# Side-chain changes in a minibinder against a long-chain acyl-CoA synthetase

The binder covers a mixed surface on a long-chain acyl-CoA synthetase from Flavobacteriaceae, made up of an exposed strand, nearby helices and the loops around them. The target sequence may represent a single domain of the enzyme.

Target: MNSVTRLFDIPYYQLRTLPSDEAFTTKYDGKWISISTQTYIDRINTVSRGLLRLGVRKEDKIAVISSNNRTEWHILDMAILQIGAQNVPVYPTISLEDYEYIFNHAECKYCFVSDQQLFEKITSIREKLPLLEQIYTFDEVKNAQNWHILSELGADTSNQNEVEKT

Starting binder, 79 residues: SREREIRRLAREFLRAINRSGQPKLDPESEDLEVLAVYFRGGHPLAVIIVDGKMKNIQVDPKENPEAFEILEKIRRAMQ

In silico complex, binder last:
């Protein structure tokens, strides 16, 4: 691993050295689900392409707030870093005033939250977040945009060269 | 040695992970090696070779504080 210098290169190191059918395992709805090393990388690239199509560019800030450790967080983290954007990780337990300060000070363009409770918290102060363009959720949440839209936007691989340029 | 300490802690870590009910990993694997540990955004992840496979092992500090404590020891020993 000594030849790896960037965090988002780690998944590629895994693929070229020792790929696994069970490279990531997460519990969803009481059931353990695994993904392969190749799927992990494919998901990272798909999300990166989707982010570019949303208009995310180098140095843009994305807030990410998760109540739990989960595969989606790690995929999104690598995807953000890979296109030269910045992941602004925020604890799920801080005050609404602290969320307002962080989002506006960092100038967060998008926000990803894990669940309905966090979605409701950020929505409750949305009028105070003028730079925030959209909130996405990892869980299925009524009246919220699911982050799955990034998979839809990223299914077309025609911008993959743009991902790799960063 | 430092490598011996990290391997000993890695075995303890995998035993703690196995107690969480996920598919079992063999702490006595001959190829057991910790390649990276990082705590980005409060969401710990370990990259470990075990049973001939390279795995990304997630630890949720709230759900498995024992595994998290051991993982912090591993991270410190690797520094």
């Amino acid at each position: 691993m000594n030849s790896v210098t960037r965090l988002f290169d780690i998944p590629y190191y895994q693929l070229r050295t020792l790929p696994s059918d069970e490279a990531f395992t997460t519990k969803y709805d009481g059931k353990w689900i695994s993904i392969s090393t190749q799927t992990y990388i494919d998901r990272i690239n798909t999300v990166s392409r989707g982010l570019l199509r949303l208009g995310v560019r180098k140095e843009d800030k994305i807030a990410v707030i998760s109540s739990n450790n989960r595969t989606e967080w790690h995929i999104l983290d690598m995807a953000i870093l890979q296109i030269g954007a910045q992941n602004v990780p925020v604890y799920p337990t801080i005050s609404l005033e602290d969320y307002e300060y962080i989002f506006n000070h960092a100038e967060c363009k998008y926000c990803f939250v894990s669940d309905q409770q966090l979605f409701e918290k950020i929505t409750s102060i949305r009028e105070k977040l003028p730079l925030l363009e959209q909130i996405y959720t990892f869980d299925e949440v009524k009246n919220a945009q699911n982050w799955h839209i990034l998979s839809e936007l990223g299914a077309d691989t025609s911008n993959q060269n743009e991902v790799e340029k960063t | 040695s430092r490598e011996r300490e990290i391997r000993r802690l890695a075995r303890e870590f995998l035993r703690a992970i196995n107690r969480s009910g996920q598919p079992k990993l063999d702490p006595e694997s001959e190829d057991l090696e910790v390649l990276a540990v990082y705590f980005r955004g409060g969401h710990p992840l370990a990259v470990i070779i075990v049973d001939g496979k390279m795995k990304n092992i997630q630890v949720d500090p709230k759900e498995n504080p024992e595994a998290f404590e051991i993982l912090e020891k591993i991270r410190r020993a690797m520094q």

At the start, the binder's third strand runs beside target A23 and F24. One binder loop, around position 22, meets target W32, and another, around position 40, reaches target W73 and D77. All structures and effects described here are computed, not measured. Each mutant is built from and compared with the working design, the best one so far.

## K55Y

In terms of predicted binding, K55Y is an improvement over the starting design. Binder K55, in the third strand, forms a salt bridge with target E22 and a hydrogen bond to its backbone. Tyrosine gives these up and rests against E22, while binder M54 gains a backbone hydrogen bond with target L18. An exposed salt bridge may be worth less here than a ring's broad contact. K55Y is carried forward.

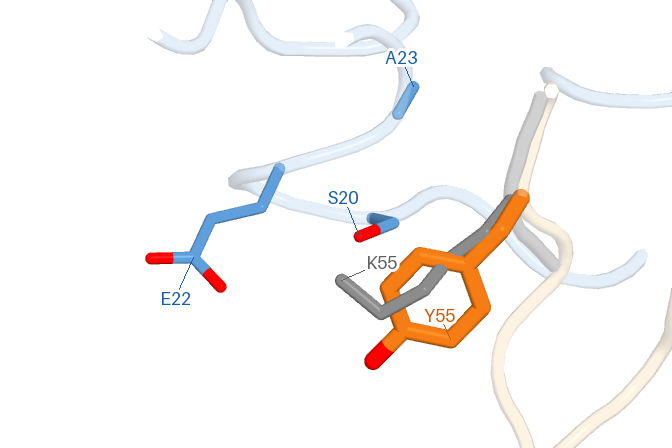
K55Y near target S20, E22 and A23, with the old side chain in gray, the new one in orange and target residues in blue. Throughout, dashed lines are the polar contacts of just the one model drawn; a bond that most other predictions lack is treated as absent in the text.

## Q58A

For Q58A, the prediction is about level with the working design. Binder Q58, in the third strand, touches target F24, N69 and H74 and hydrogen bonds to T25, T26, R70 and T71. Alanine keeps the F24 contact and bonds to T25 and T26 through its backbone. Glutamine's polar network may barely repay the cost of shedding water. The change is not kept.

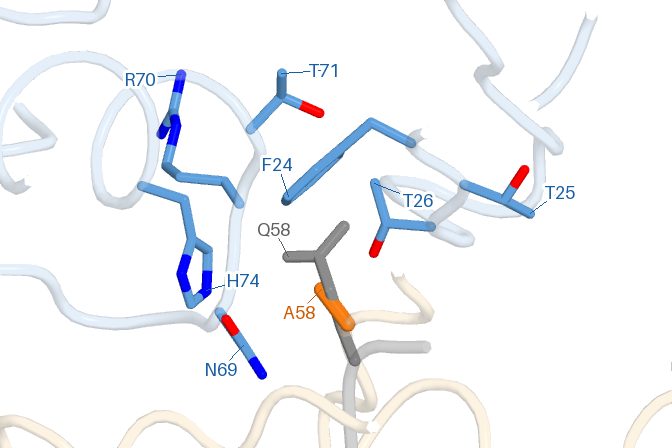
Q58A with target F24, T25, T26, N69, R70, T71 and H74.

## G42F

Judged against the working design, the G42F mutant's predicted hold on the target is looser. Binder G42, in a loop, has no steady target contact, whereas phenylalanine reaches target V90 and Y91. The added contact does not explain the loss; the turn may need backbone angles that favor glycine. G42 stays.

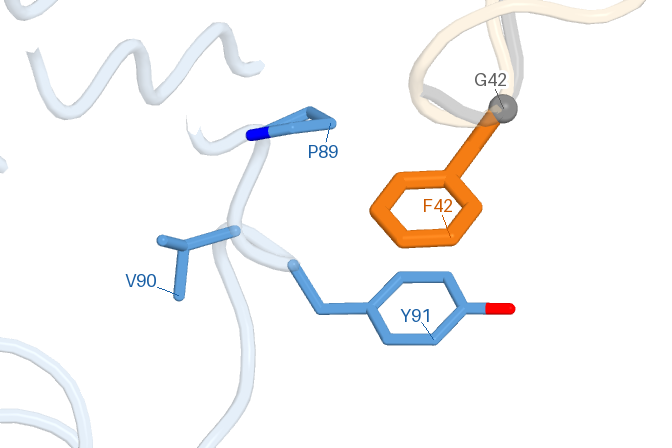
G42F beside target P89, V90 and Y91.

## P44I+Y55S

P44I+Y55S is predicted to destabilize the complex greatly. Binder P44, in a loop, hydrogen bonds through its backbone to target N69, while isoleucine makes no lasting contact. Serine at binder position 55 only grazes target S20, E22 and A23, where tyrosine lay against E22. Lost loop rigidity and lost ring contact are both plausible causes, and this mutant cannot separate them. Neither change is kept.

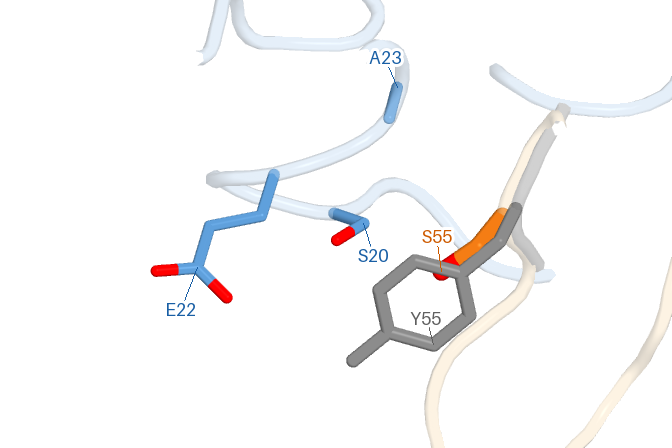
The Y55S change near target S20, E22 and A23.

## G41A

In the G41A mutant, the binder's modelled hold on the target is weaker. Binder G41 sits in a loop at the fringe of target W73 and P89, and the added methyl group settles against P89. That nonpolar pairing looks reasonable, so the contacts leave the loss unexplained. The working design is unchanged.

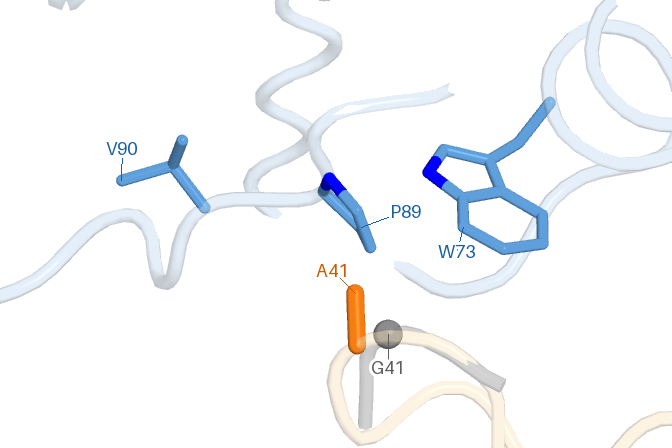
G41A with target W73, P89 and V90.

## R40W

For predicted binding, R40W is a large step backward. Binder R40 extends from its loop along target L7 and W73 to form a salt bridge with D77. Tryptophan touches W73 and P89 and hydrogen bonds to D77, but loses the L7 contact and the charge pairing. A neutral hydrogen bond appears to be a poor substitute beside this aspartate. R40 is retained.

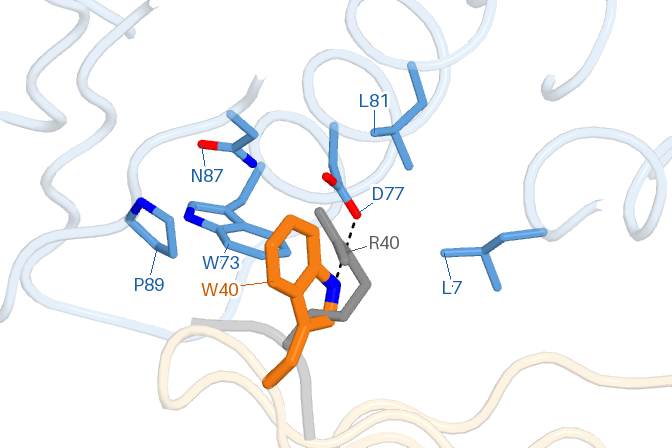
R40W among target L7, W73, D77, L81, N87 and P89.

## R40M+K53E

R40M+K53E is a severe predicted regression from the working design. The mutant cannot be placed reliably on the target, so its contacts are unknown. Methionine removes the charge that binder R40 offers target D77, and glutamate reverses the charge of binder K53, a third-strand residue touching target S20. The result fits a need for positive charge at position 40, although K53E may contribute. Both changes are dropped.

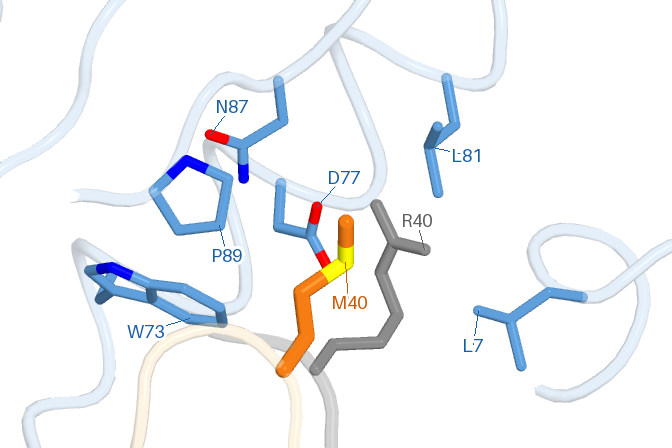
The R40M change with target L7, W73, D77, L81, N87 and P89.

## P23L+G41A

Relative to the working design, P23L+G41A has a firmer predicted hold on the target. Binder P23, in a loop, lies against target W32, whereas leucine contacts target E22. Binder A41 again meets target P89. Elsewhere, binder Q22 gains contact with target T25 and binder E63 with target K27, while binder Q58 loses its contacts with target R70.

G41A alone is unfavorable in the same background, so the gain points to P23L, whether by itself or in cooperation with the alanine. Removing proline may let the loop settle differently against the target strand. Both changes are carried forward.

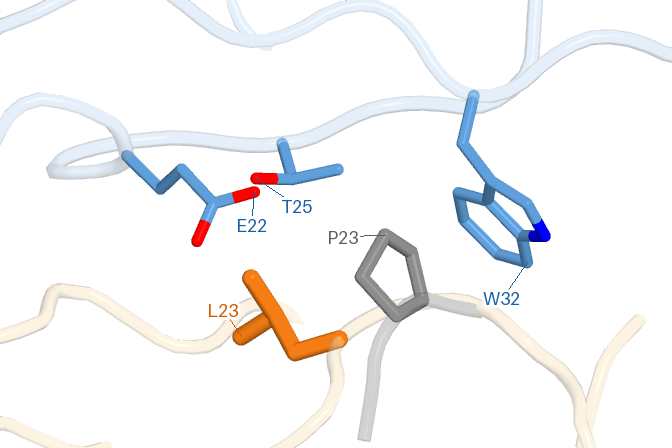
The P23L change near target E22, T25 and W32.

## Q22E

Q22E is expected to destabilize the complex substantially. Binder Q22, in a loop, lies against target T25 and W32, and with glutamate no dependable binding arrangement emerges. The side chains are nearly the same size, which suggests that the site disfavors a negative charge or needs the amide's hydrogen bond donor. Q22 stays.

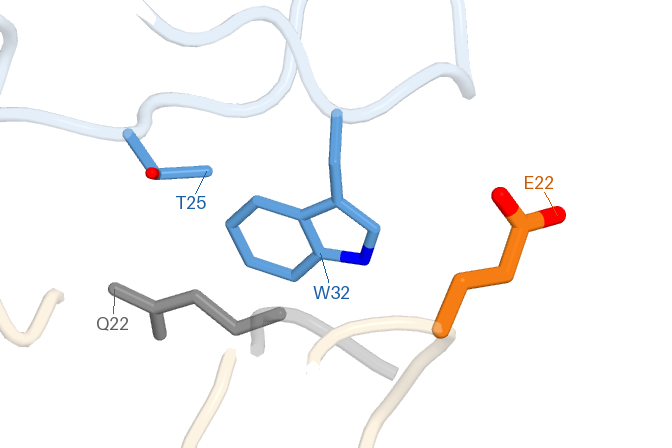
Q22E near target T25 and W32, with the mutant laid onto the earlier design's pose.

## A36M+Y55W

With A36M+Y55W, the binder's predicted grip is weaker. In the binder's first strand, A36 only brushes target M1, while methionine contacts M1 and I10. Tryptophan at binder position 55 keeps the contact with target E22 and adds A23, but binder Q58 loses its hydrogen bond to target T26. The larger side chains may shift the binder's seating, though neither can be singled out. Neither is kept.

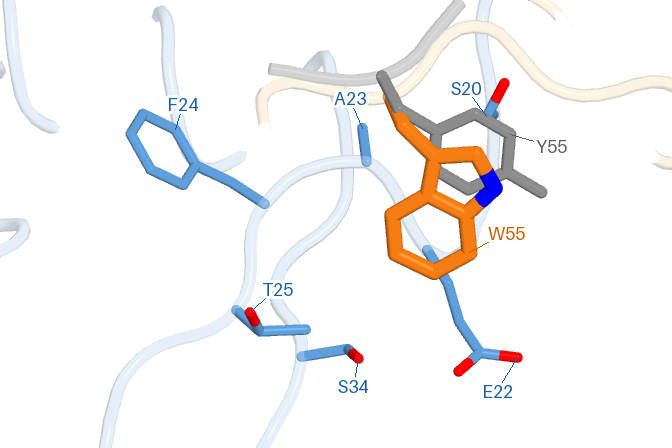
The Y55W change with target S20, E22, A23, F24, T25 and S34.

## Q22Y

In terms of modelled binding, Q22Y falls far behind the working design. Like glutamine, tyrosine at binder position 22 touches target T25 and W32, and it adds a hydrogen bond to the T25 backbone. Binder E63 loses contact with W32, but the contacts hardly account for so large a drop. Together with Q22E, this suggests a site sensitive to both shape and charge. Q22 is retained.

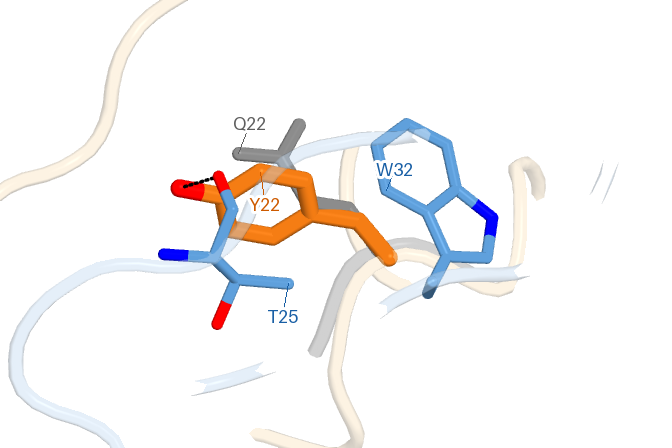
Q22Y beside target T25 and W32.

## L45F

For L45F, the computed result is a major regression. Binder L45, in the second strand, sits against target F24 and H74, and the phenylalanine mutant has no trustworthy placement. Leucine probably fills this space closely enough that a larger, rigid ring cannot fit. L45 stays.

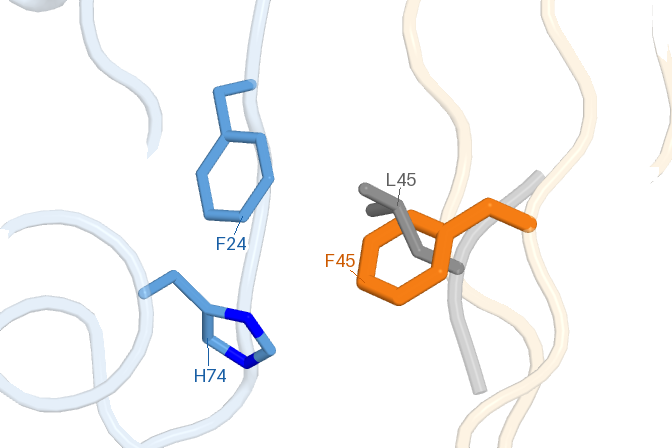
L45F with target F24 and H74.

## G21L

Compared with the working design, the G21L mutant's predicted hold is far looser. Binder G21 lies in a loop that skims target W32, and with leucine the complex cannot be modelled with confidence. The side chain may crowd W32 or prevent a backbone conformation open to glycine. The change is discarded.

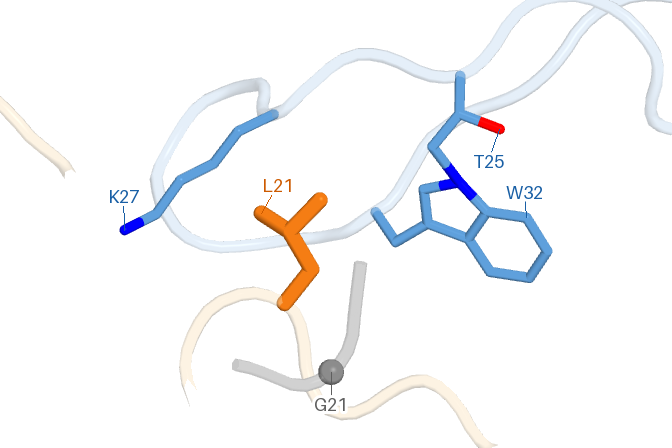
G21L near target T25, K27 and W32.

## Q58A in the presence of L23 and A41

Q58A is now predicted to stabilize the complex. In this background, binder Q58 touches target F24 and hydrogen bonds to T25, T26 and N69, but no longer engages R70, T71 or H74. Alanine makes only glancing contact with F24, T26, N69 and H74. With its network altered, glutamine may cost more to bury than it returns, which would fit the earlier neutral result. Q58A is carried forward.

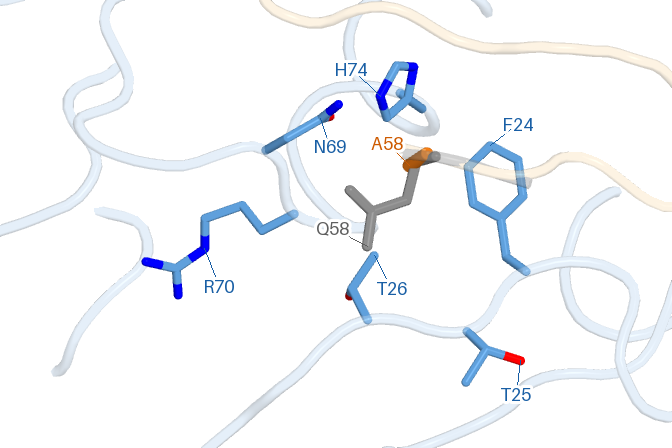
Q58A with target F24, T25, T26, N69, R70 and H74.

## N56Q

In the N56Q mutant, the expected hold on the target is weaker. Binder N56, in the third strand, hydrogen bonds through its side chain to target Q14 and the A23 backbone. Glutamine keeps the backbone pairing with A23 and the contact with F24, and reaches target Y40, but loses those side-chain bonds. The extra methylene probably carries the amide past its partners. N56 stays.

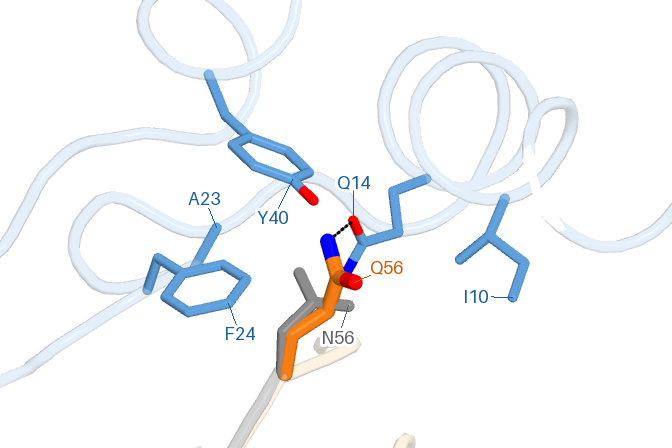
N56Q among target I10, Q14, A23, F24 and Y40.

## A41I

For predicted binding, A41I is neither a clear gain nor a clear loss. Isoleucine extends the binder loop's contact from target P89 to Y91. Binder H43 meanwhile gains a hydrogen bond to target W73 but loses contact with S66 and N68, so the effects may cancel. A41 is retained.

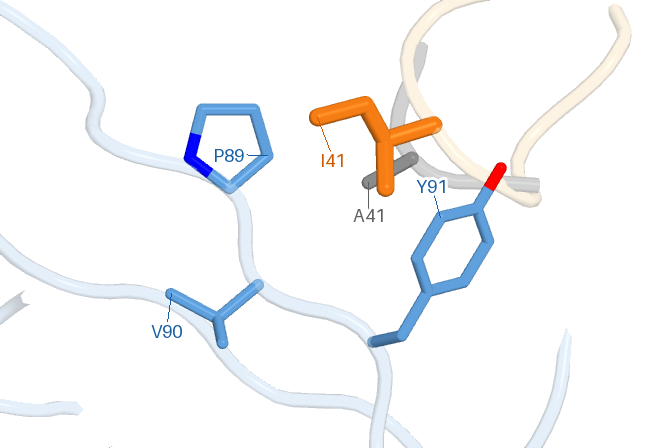
A41I beside target P89, V90 and Y91.

## The final design

The best design is P23L+G41A+K55Y+Q58A. Its interface is modelled with confidence, and its predicted binding is far better than that of the starting design.

Final binder: SREREIRRLAREFLRAINRSGQLKLDPESEDLEVLAVYFRAGHPLAVIIVDGKMYNIAVDPKENPEAFEILEKIRRAMQ

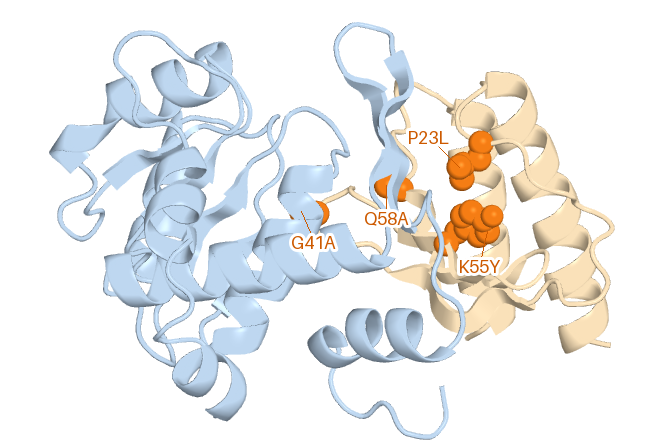
The final complex, with the target in pale blue, the binder in pale orange and side chains that differ from the start as orange spheres.

## What the target favors

The predictions favor a binder strand paired with the backbones of target L18 and A23 through binder M54 and N56, with asparagine's short amide reaching target Q14. On that strand, they prefer tyrosine to lysine at position 55, against target E22. Alanine suits position 58, although its advantage appears only once L23 and A41 are present.

Toward the target's helices, the predictions favor arginine at binder position 40 to pair with target D77, and leucine at 45 against target F24 and H74. Binder H43, P44, V59 and D60 surround the target loop at N69, though none is changed in isolation. Position 41 accepts alanine or isoleucine about equally in the final background. Near target T25 and W32, the preferred binder loop has glycine at 21, glutamine at 22 and leucine at 23.

The predictions argue against bulky replacements for binder G21, G42 or L45, glutamate or tyrosine at 22, loss of the charge at 40, and a longer amide at 56. Several mutants add contacts yet fare worse, so this surface appears to reward close fit and well-placed polar groups more than added bulk.